Side-chain replacements in a minibinder against a lotus LRR protein

The target is a disease resistance R13L4/SHOC-2-like LRR domain-containing protein from Nelumbo nucifera.

Target sequence: MPKLVGLPEELADLNSLQELQIQQCPNLSSLPEGMQCLTELQTLQIADCPELHSLEGIRGMNRLTKLSTLCIEYCTGLHSLEGIGGLISLENLEVNHVPMLVGLPEELGCLKSLRQLLIWWCPNVSSLPDGMQHLTELQNLQIMQCPQLEERCSINTGEDWAKISHVPDIHIWLCY

Starting minibinder: RNFFRRIAEATGIRPPIFLRFPDGPALLLVDPDGREYALDLDTGESTNGMPEDAVAEAIRIFRQ

Computed backbone of the complex, before any changes:
């Protein structure tokens, strides 16, 4: 029980934390500064946090070298993933139901350990960054219900196809 | 996925934060009056006088 003393001001005291899931926090507008102290963190999930408009606090998390999984879901006010390129150990990235997201940052190409990228229900994302060509460890790319990306990533003809043609397992489709 | 919702519906106490440590998982919870609780999901120990039936329901749902 002593390890569970208050949040968010006391996140820095949870040095052994391996997984953090934050869900339905209507007043969360930024990631707390204390998160940079969570050096054992492996998984971060943020869901249903409508006042989170950017990942500004994520820039302080570039020292989280064990963070391998990031999942952002139903964050309806989130406009940008800028700063995410500092999470160099990230292996799995899921962005799901983020309707105001308009693009993926070029720094995405810095995620050299990325093995899985899932972009689901992000209809305003208009293109993939050129840096996608540098994700040589990427094994699985799923793009679902992202109509602009579906068009841009058409096999052999889409303007973004060359950026992802090296990925062994690509699944891009629209649900009817 | 529905773990958070199922606990909130069963206990009346919303668990917005799940934590996993090497020695086990825990929840941070808030009731409608704003009272905060911490619950160790392995031992059933809790803080701030969390109702015993709410503790039992949260653990039951977690172990499913």
């Amino acid at each position: 029980m002593p390890k569970l003393v208050g949040l968010p001001e006391e996140l820095a005291d949870l040095n052994s934390l391996q997984e953090l899931q934050i869900q339905q926090c209507p007043n969360l507008s930024s990631l707390p500064e204390g998160m940079q102290c969570l050096t054992e963190l492996q998984t971060l999930q943020i869901a249903d946090c409508p006042e989170l408009h950017s990942l500004e606090g994520i820039r302080g998390m570039n020292r989280l070298t064990k963070l391998s999984t990031l999942c952002i879901e139903y964050c309806t006010g989130l406009h940008s993933l800028e700063g995410i390129g500092g999470l160099i150990s990230l292996e799995n990235l899921e962005v799901n139901h983020v309707p105001m997201l308009v693009g993926l940052p070029e720094e995405l190409g810095c995620l050299k350990s990325l093995r899985q990228l899932l972009i689901w229900w992000c209809p305003n994302v208009s293109s993939l960054p050129d840096g996608m060509q540098h994700l040589t460890e990427l094994q699985n790319l799923q793009i679902m219900q992202c109509p602009q990306l579906e068009e841009r990533c058409s096999i052999n003809t889409g303007e973004d196809w060359a950026k992802i043609s090296h990925v062994p397992d690509i699944h891009i489709w629209l649900c009817y | 996925r529905n773990f958070f919702r199922r606990i909130a519906e069963a206990t009346g106490i919303r668990p917005p934060i799940f934590l996993r440590f090497p020695d086990g998982p825990a929840l941070l919870l808030v009731d409608p009056d704003g009272r905060e609780y911490a619950l160790d999901l392995d031992t059933g120990e809790s803080t701030n006088g969390m109702p015993e039936d709410a503790v039992a329901e949260a653990i039951r749902i977690f172990r499913q």

All structures and binding effects described here are computed, and none has been measured.

Were the binder to take on p.Phe18Arg, the predicted result would be a large loss of binding against the starting design, our first reference. Phe18, in the binder's first strand, packs against target Glu19 and Gln21 and forms a backbone hydrogen bond with Gln21. The mutant has no reliable bound model. Arginine could make the same backbone bond, so the likely loss is the flat ring covering those target side chains.

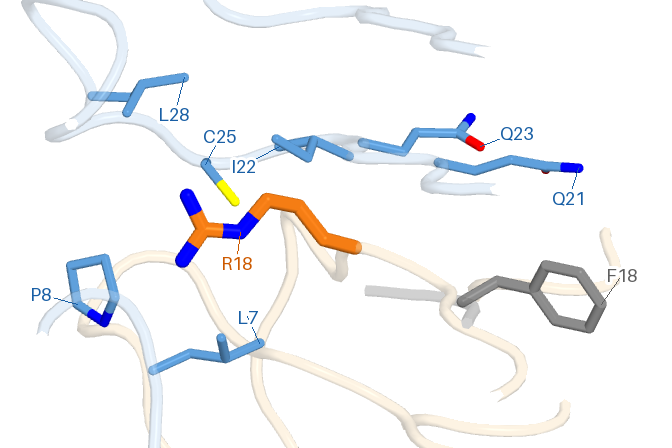
Binder p.Phe18Arg overlaid on the earlier pose near target Gln21, Ile22 and Gln23, with the old side chain gray, the new one orange and target residues blue. Here and below, any dashes link polar atoms that lie close in one sampled model; the description keeps to bonds found in a majority of the models.

The next mutant combines p.Phe4Trp, p.Pro16Ile, p.Phe18Tyr and p.Leu19Trp, and is likely a far poorer binder than the reference. Phe4, in the binder's first helix, rests on target Gln21 and Gln23. In the first strand, Pro16 and Phe18 bond to the target's backbone, and Leu19 contacts target Leu17. No convincing complex emerges. Larger side chains may crowd this surface, but the replacements cannot be judged separately here.

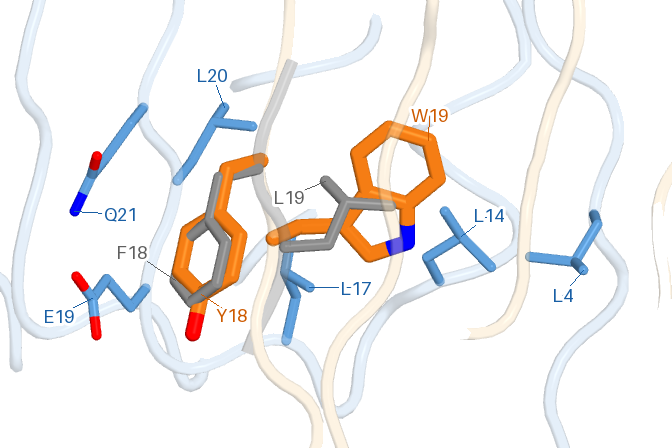
Binder p.Leu19Trp and p.Phe18Tyr with target Leu4, Leu14, Leu17, Glu19 and Gln21.

With p.Phe4Trp alone, the binder is predicted to bind much less strongly than the reference. The packing on target Gln21 and Gln23 gives way to an uncertain placement of the whole binder. Tryptophan is still aromatic, so its size or shape is the probable trouble. This replacement could by itself account for the previous result.

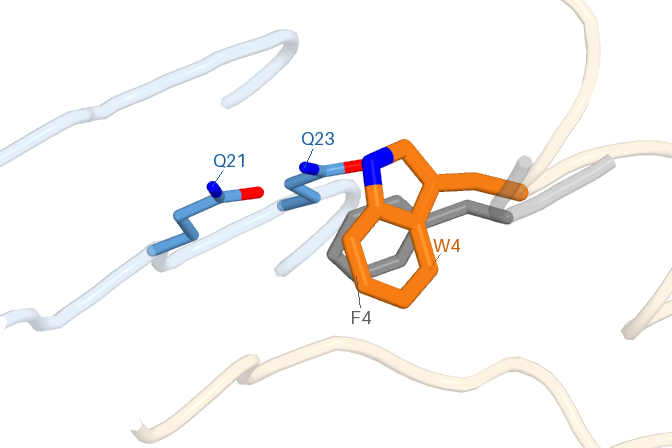
Binder p.Phe4Trp beside target Gln21 and Gln23.

Predicted binding after p.Arg1Val is stronger, and this mutant becomes the reference. The binder's N-terminal arginine only grazes target Gln23, Asp48 and Tyr74, while valine makes no lasting contact, and the binder shifts on the target. Perhaps removing a long, flexible side chain lets the rest settle better, although the contacts do not establish that.

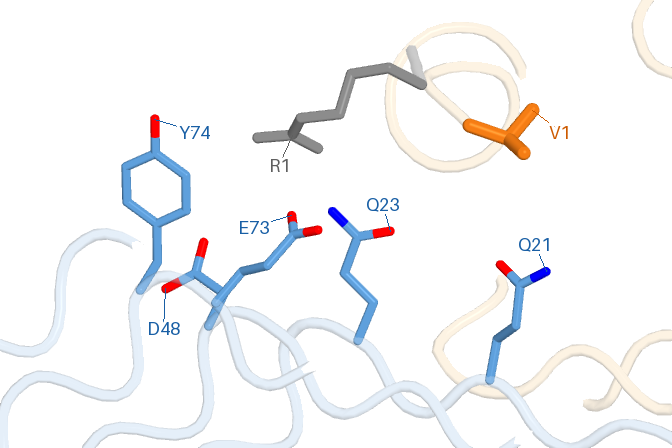
Binder p.Arg1Val with target Gln23, Asp48 and Tyr74.

Once p.Ile17Leu, p.Phe21Trp, p.Gly24Met and p.Pro25Tyr are introduced together, the binder is expected to hold the target far more loosely. In the reference, the first strand sets Ile17 against target Leu7, and Phe21 against target Met1, Pro2, Leu14 and Leu17. Binder Gly24 and Pro25, at the start of the second strand, just brush target Met1. The mutant cannot be placed with confidence. Overfilling the hydrophobic patch could explain this, as could losing a glycine and proline that help the chain turn.

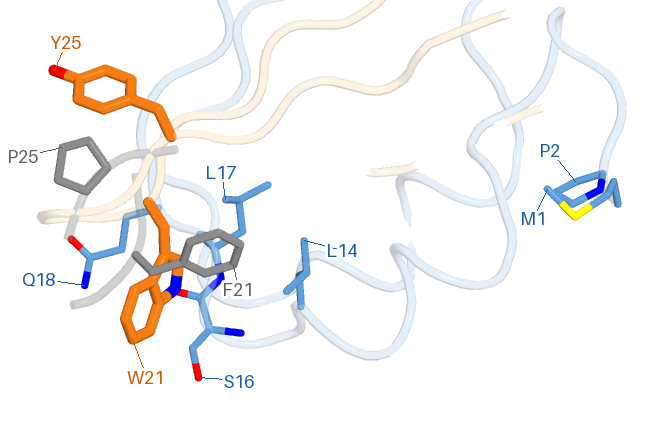
Binder p.Phe21Trp and p.Pro25Tyr near target Met1, Pro2, Leu14 and Leu17.

Giving the binder p.Leu39Val would bring a large loss of predicted binding. Leu39 sits in the third strand and has no persistent contact with the target, yet the mutant yields no trustworthy pose. The interface offers no explanation. One possibility is that leucine supports the binder's own core, where the shorter, beta-branched valine fits poorly.

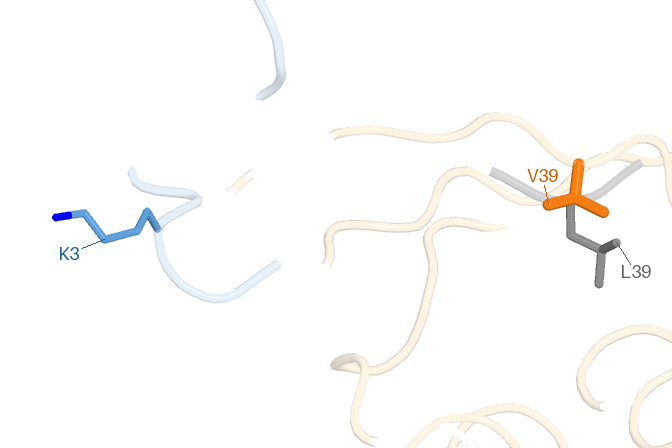
Binder p.Leu39Val with target Lys3.

With p.Glu36Gln, we likely have a poorer binder than the reference. Glu36, also in the third strand, lightly touches target Gly6, whereas the uncharged glutamine packs against target Met1. The contacts do not explain the decline, but they show that gaining one need not improve a design.

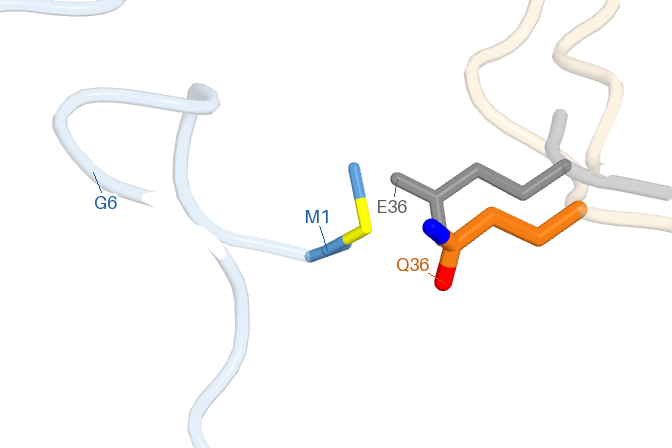
Binder p.Glu36Gln with target Met1 and Gly6.

The mutant carrying p.Phe4Arg, p.Phe21Lys, p.Asp23His and p.Leu39Lys is modelled to bind much less strongly than the reference. It gives up the Phe4 ring on target Gln21 and Gln23 and the Phe21 ring on the hydrophobic patch. It also alters binder Asp23, a loop residue skimming target Met1, and the already sensitive Leu39. No dependable complex results. Putting charges in place of nonpolar packing is plausibly costly, though no single replacement can be blamed.

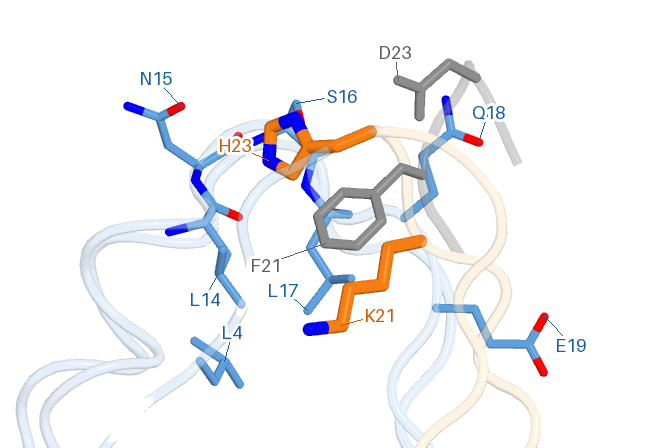
Binder p.Phe21Lys and p.Asp23His overlaid on the earlier pose near target Leu14, Ser16 and Leu17.

Computed binding after p.Pro16Ile, p.Phe21Met, p.Val30Glu and p.Glu36Gln is weaker. Binder Ile16 keeps the backbone bond to target Gln23 but loses proline's packing on Cys25. Met21 still reaches target Leu14 and Leu17, but no longer Met1 and Pro2, suggesting that a flexible chain covers the patch less well than a ring. Position 30, in the second strand, stays off the target, and Gln36 grazes target Met1 and Lys3. Since p.Glu36Gln is unfavorable alone, the decline need not come from Met21.

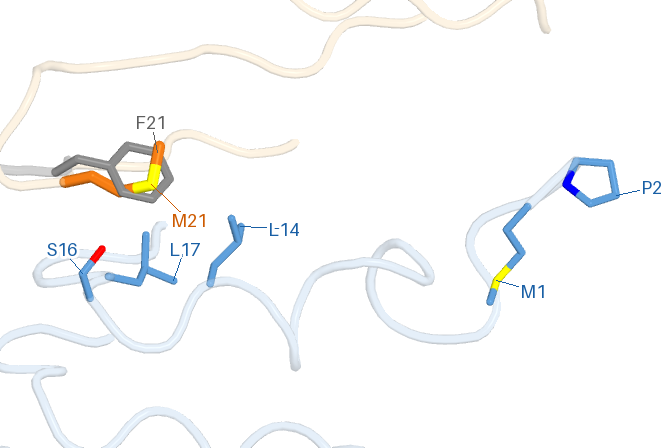
Binder p.Phe21Met with target Met1, Pro2, Leu14 and Leu17.

Once p.Phe4Trp is made again, now alongside Val1, the binder is predicted to bind far more loosely. Phenylalanine still packs on target Gln21 and Gln23 in the reference, and tryptophan again leaves the pose unresolved. The apparent limit on ring size or shape thus holds in both backgrounds.

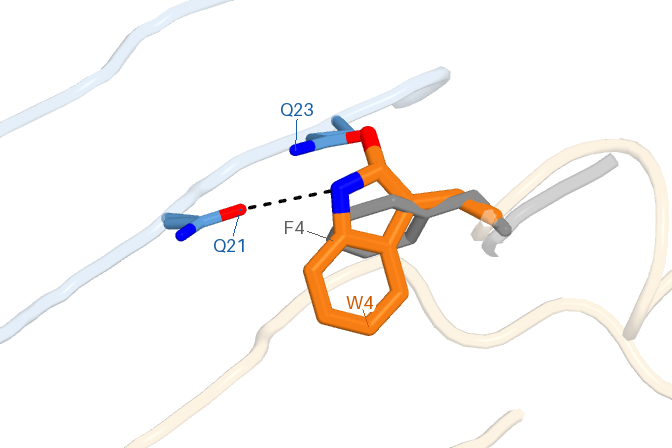
Binder p.Phe4Trp with target Gln21 and Gln23.

Were the binder to take on p.Val1Ser, p.Pro16Glu, p.Glu36Gln and p.Ala58Thr, the result would be an improvement in predicted binding, so all are carried into the new reference. Binder Glu16 keeps proline's backbone bond to target Gln23 and its packing on Cys25. Positions 1 and 58, the latter in the second helix, make no stable target contact before or after, and position 36 loses its light touch on target Gly6. The contacts do not single out a cause. Notice that p.Glu36Gln, unfavorable alone, is acceptable in this company.

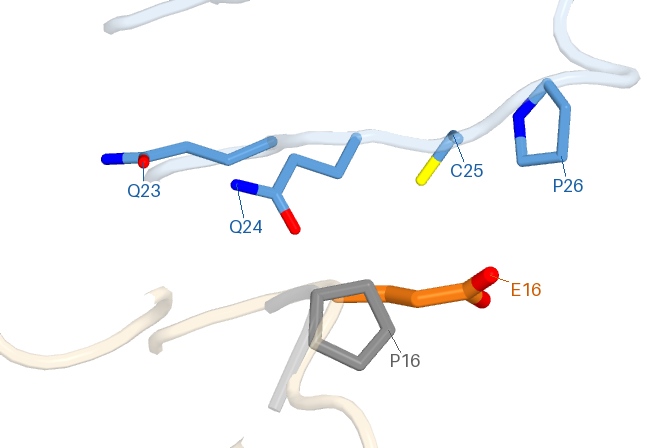
Binder p.Pro16Glu with target Gln23, Gln24, Cys25 and Pro26.

Adding p.Asp42Asn gives a mutant likely on par with the reference, and it is not kept. Neither side chain at this binder loop position engages the target, which fits the small consequence of removing its charge.

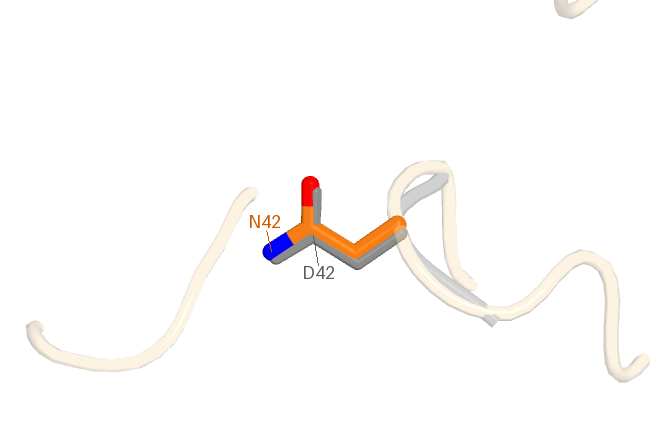
Binder p.Asp42Asn, with no target residue near enough to draw.

The p.Pro25Glu mutant is predicted to bind more strongly and takes over as the reference. Both residues make only glancing contact with target Met1, so the contacts leave the gain unexplained. Glutamate adds a charge and a backbone NH, and relaxes proline's constraint, any of which might suit the start of the binder's second strand.

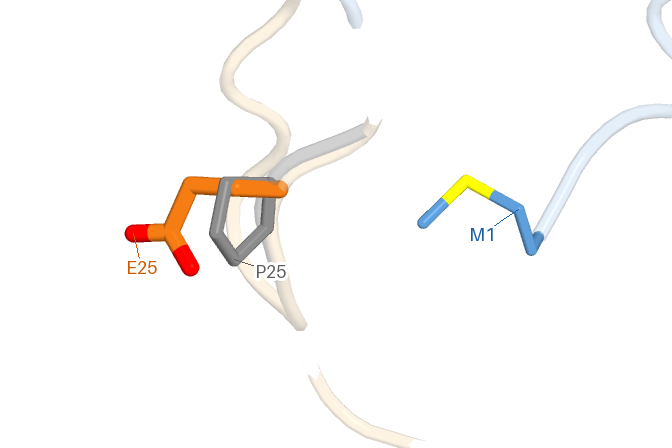
Binder p.Pro25Glu beside target Met1.

Expected binding after p.Ala54Asp is about the same, and the reference stands. Position 54 lies in the binder's second helix and stays clear of the target with either residue, so the added charge apparently has little to act on.

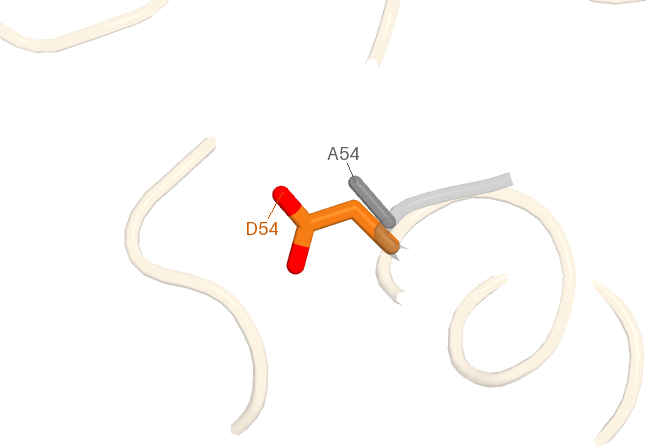
Binder p.Ala54Asp, with no target residue within drawing range.

With p.Ser1Arg, p.Val30Glu, p.Asp42Asn and p.Gly49Asp in place, the binder is modelled to bind much as before, and none is retained. The restored Arg1 skims target Gln21, while binder position 30 and loop positions 42 and 49 remain out of contact. Arginine at the N-terminus is therefore not always a visible handicap, although the other replacements could mask a cost.

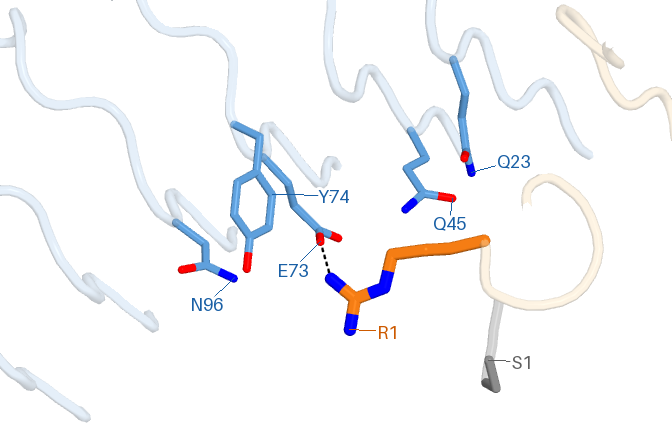
Binder p.Ser1Arg, with the old binder overlaid on the new pose, near target Gln23, Glu73 and Tyr74.

Combining p.Arg14Tyr, p.Leu19Phe, p.Pro22Leu and p.Leu28Arg would cause a large loss of predicted binding. Tyrosine loses the hydrogen bond that Arg14, in the binder's first strand, makes to the backbone of target Gln24. Phe19 keeps target Leu14 and Leu17 but trades Leu4 for Leu20. In the following loop, Leu22 keeps target Gln18 but loses Ser16. In the second strand, Arg28 abandons leucine's packing on target Leu4 and Leu7. Uncovering those leucines is a plausible cost, but it is not separated from the other losses.

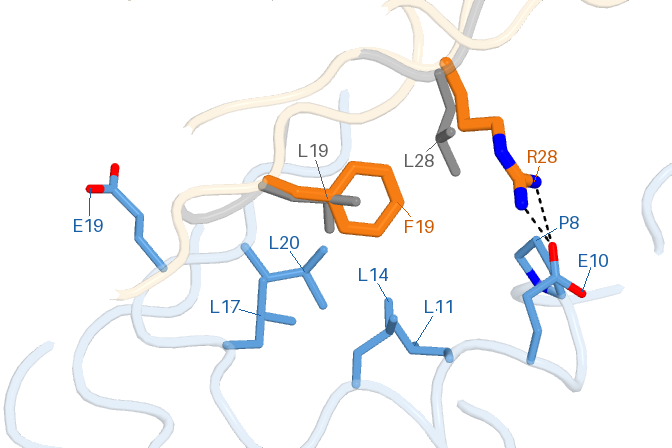
Binder p.Leu19Phe and p.Leu28Arg near target Leu11, Leu14, Leu17 and Leu20.

On its own, p.Gly49Asp likely leaves the binder level with the reference, and Gly49 stays. Neither residue has a steady target contact, and the binder's loop seems to tolerate the added side chain.

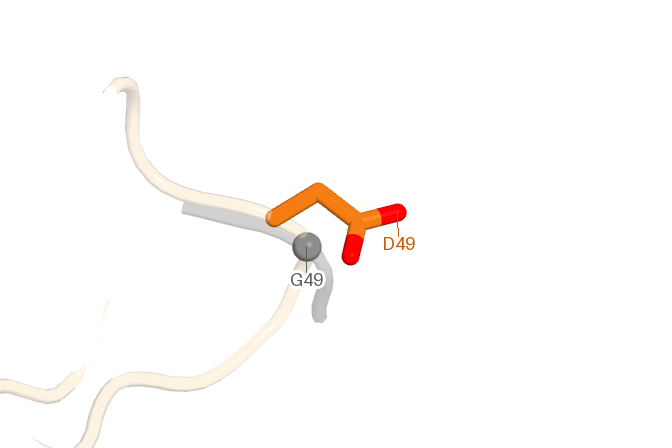
Binder p.Gly49Asp, with no target residue close enough to show.

The p.Leu19Thr mutant is computed to bind far less strongly than the reference. Binder Leu19 nestles against target Leu4, Leu14 and Leu17, whereas threonine reaches only Leu17. Binder Arg14 gains packing on target Gln24, and Phe21 on target Ser16, without making up the difference. Threonine suits strands well, so the likely problem is that it is too short and polar to fill this leucine cluster.

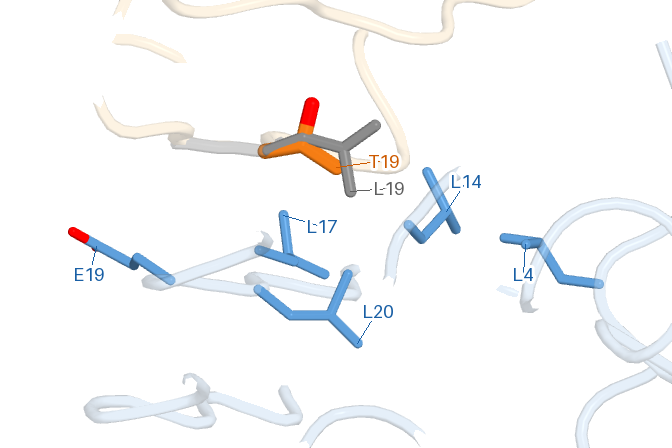
Binder p.Leu19Thr with target Leu4, Leu14 and Leu17.

Predicted binding after p.Glu16Ile is essentially unchanged, so Glu16 remains. Isoleucine preserves both the backbone bond to target Gln23 and the packing on Cys25. That such different side chains perform alike suggests this position works mainly through its backbone.

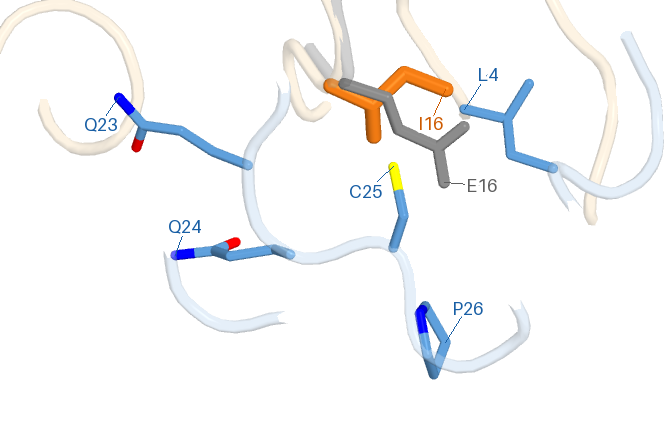
Binder p.Glu16Ile with target Gln23, Gln24 and Cys25.

The best design overall is the reference established by p.Pro25Glu. It has a confidently modelled interface and is predicted to bind far better than the start, from which it differs by p.Arg1Ser, p.Pro16Glu, p.Pro25Glu, p.Glu36Gln and p.Ala58Thr.

Final minibinder: SNFFRRIAEATGIRPEIFLRFPDGEALLLVDPDGRQYALDLDTGESTNGMPEDAVAETIRIFRQ

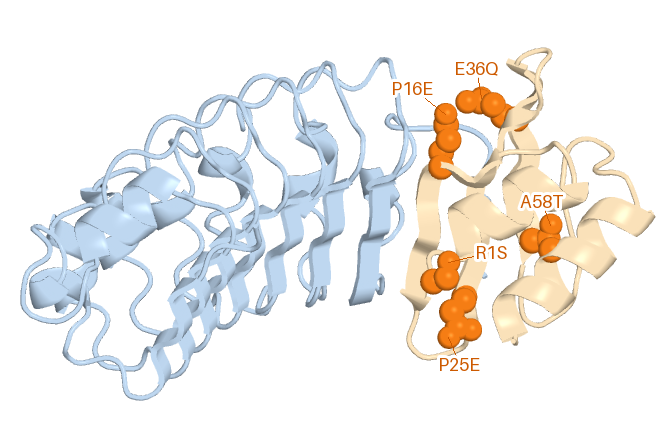
The whole final complex, with the target pale blue, the binder pale orange and side chains that differ from the start as orange spheres.

For this target, the predictions favor a binder strand paired along the target's Gln18 to Gln23 stretch, with backbone hydrogen bonds from binder positions 16, 18 and 20. Arg20 adds a salt bridge to target Glu19, and Arg14 bonds to the backbone of target Gln24, though neither is tested alone. Phenylalanine is favored at binder positions 4 and 18, lying over target Gln23 and over Glu19 and Gln21, respectively.

The target's hydrophobic patch of Leu4, Leu7, Leu14 and Leu17 appears to want well-fitted nonpolar side chains, supplied by binder Ile17, Leu19, Phe21, Leu28 and Ala38, with Pro22 alongside on target Ser16 and Gln18. The evidence is most direct for Leu19, since the others change only in combinations or not at all.

The predictions argue against tryptophan at binder position 4, arginine at 18, threonine at 19 and valine at 39, even though that last site lies off the interface. Positions 16, 42, 49 and 54 allow some variety. The modelled gains come with the central side chains left intact and peripheral ones adjusted, as at positions 1 and 25, where the effect can depend on the rest of the sequence.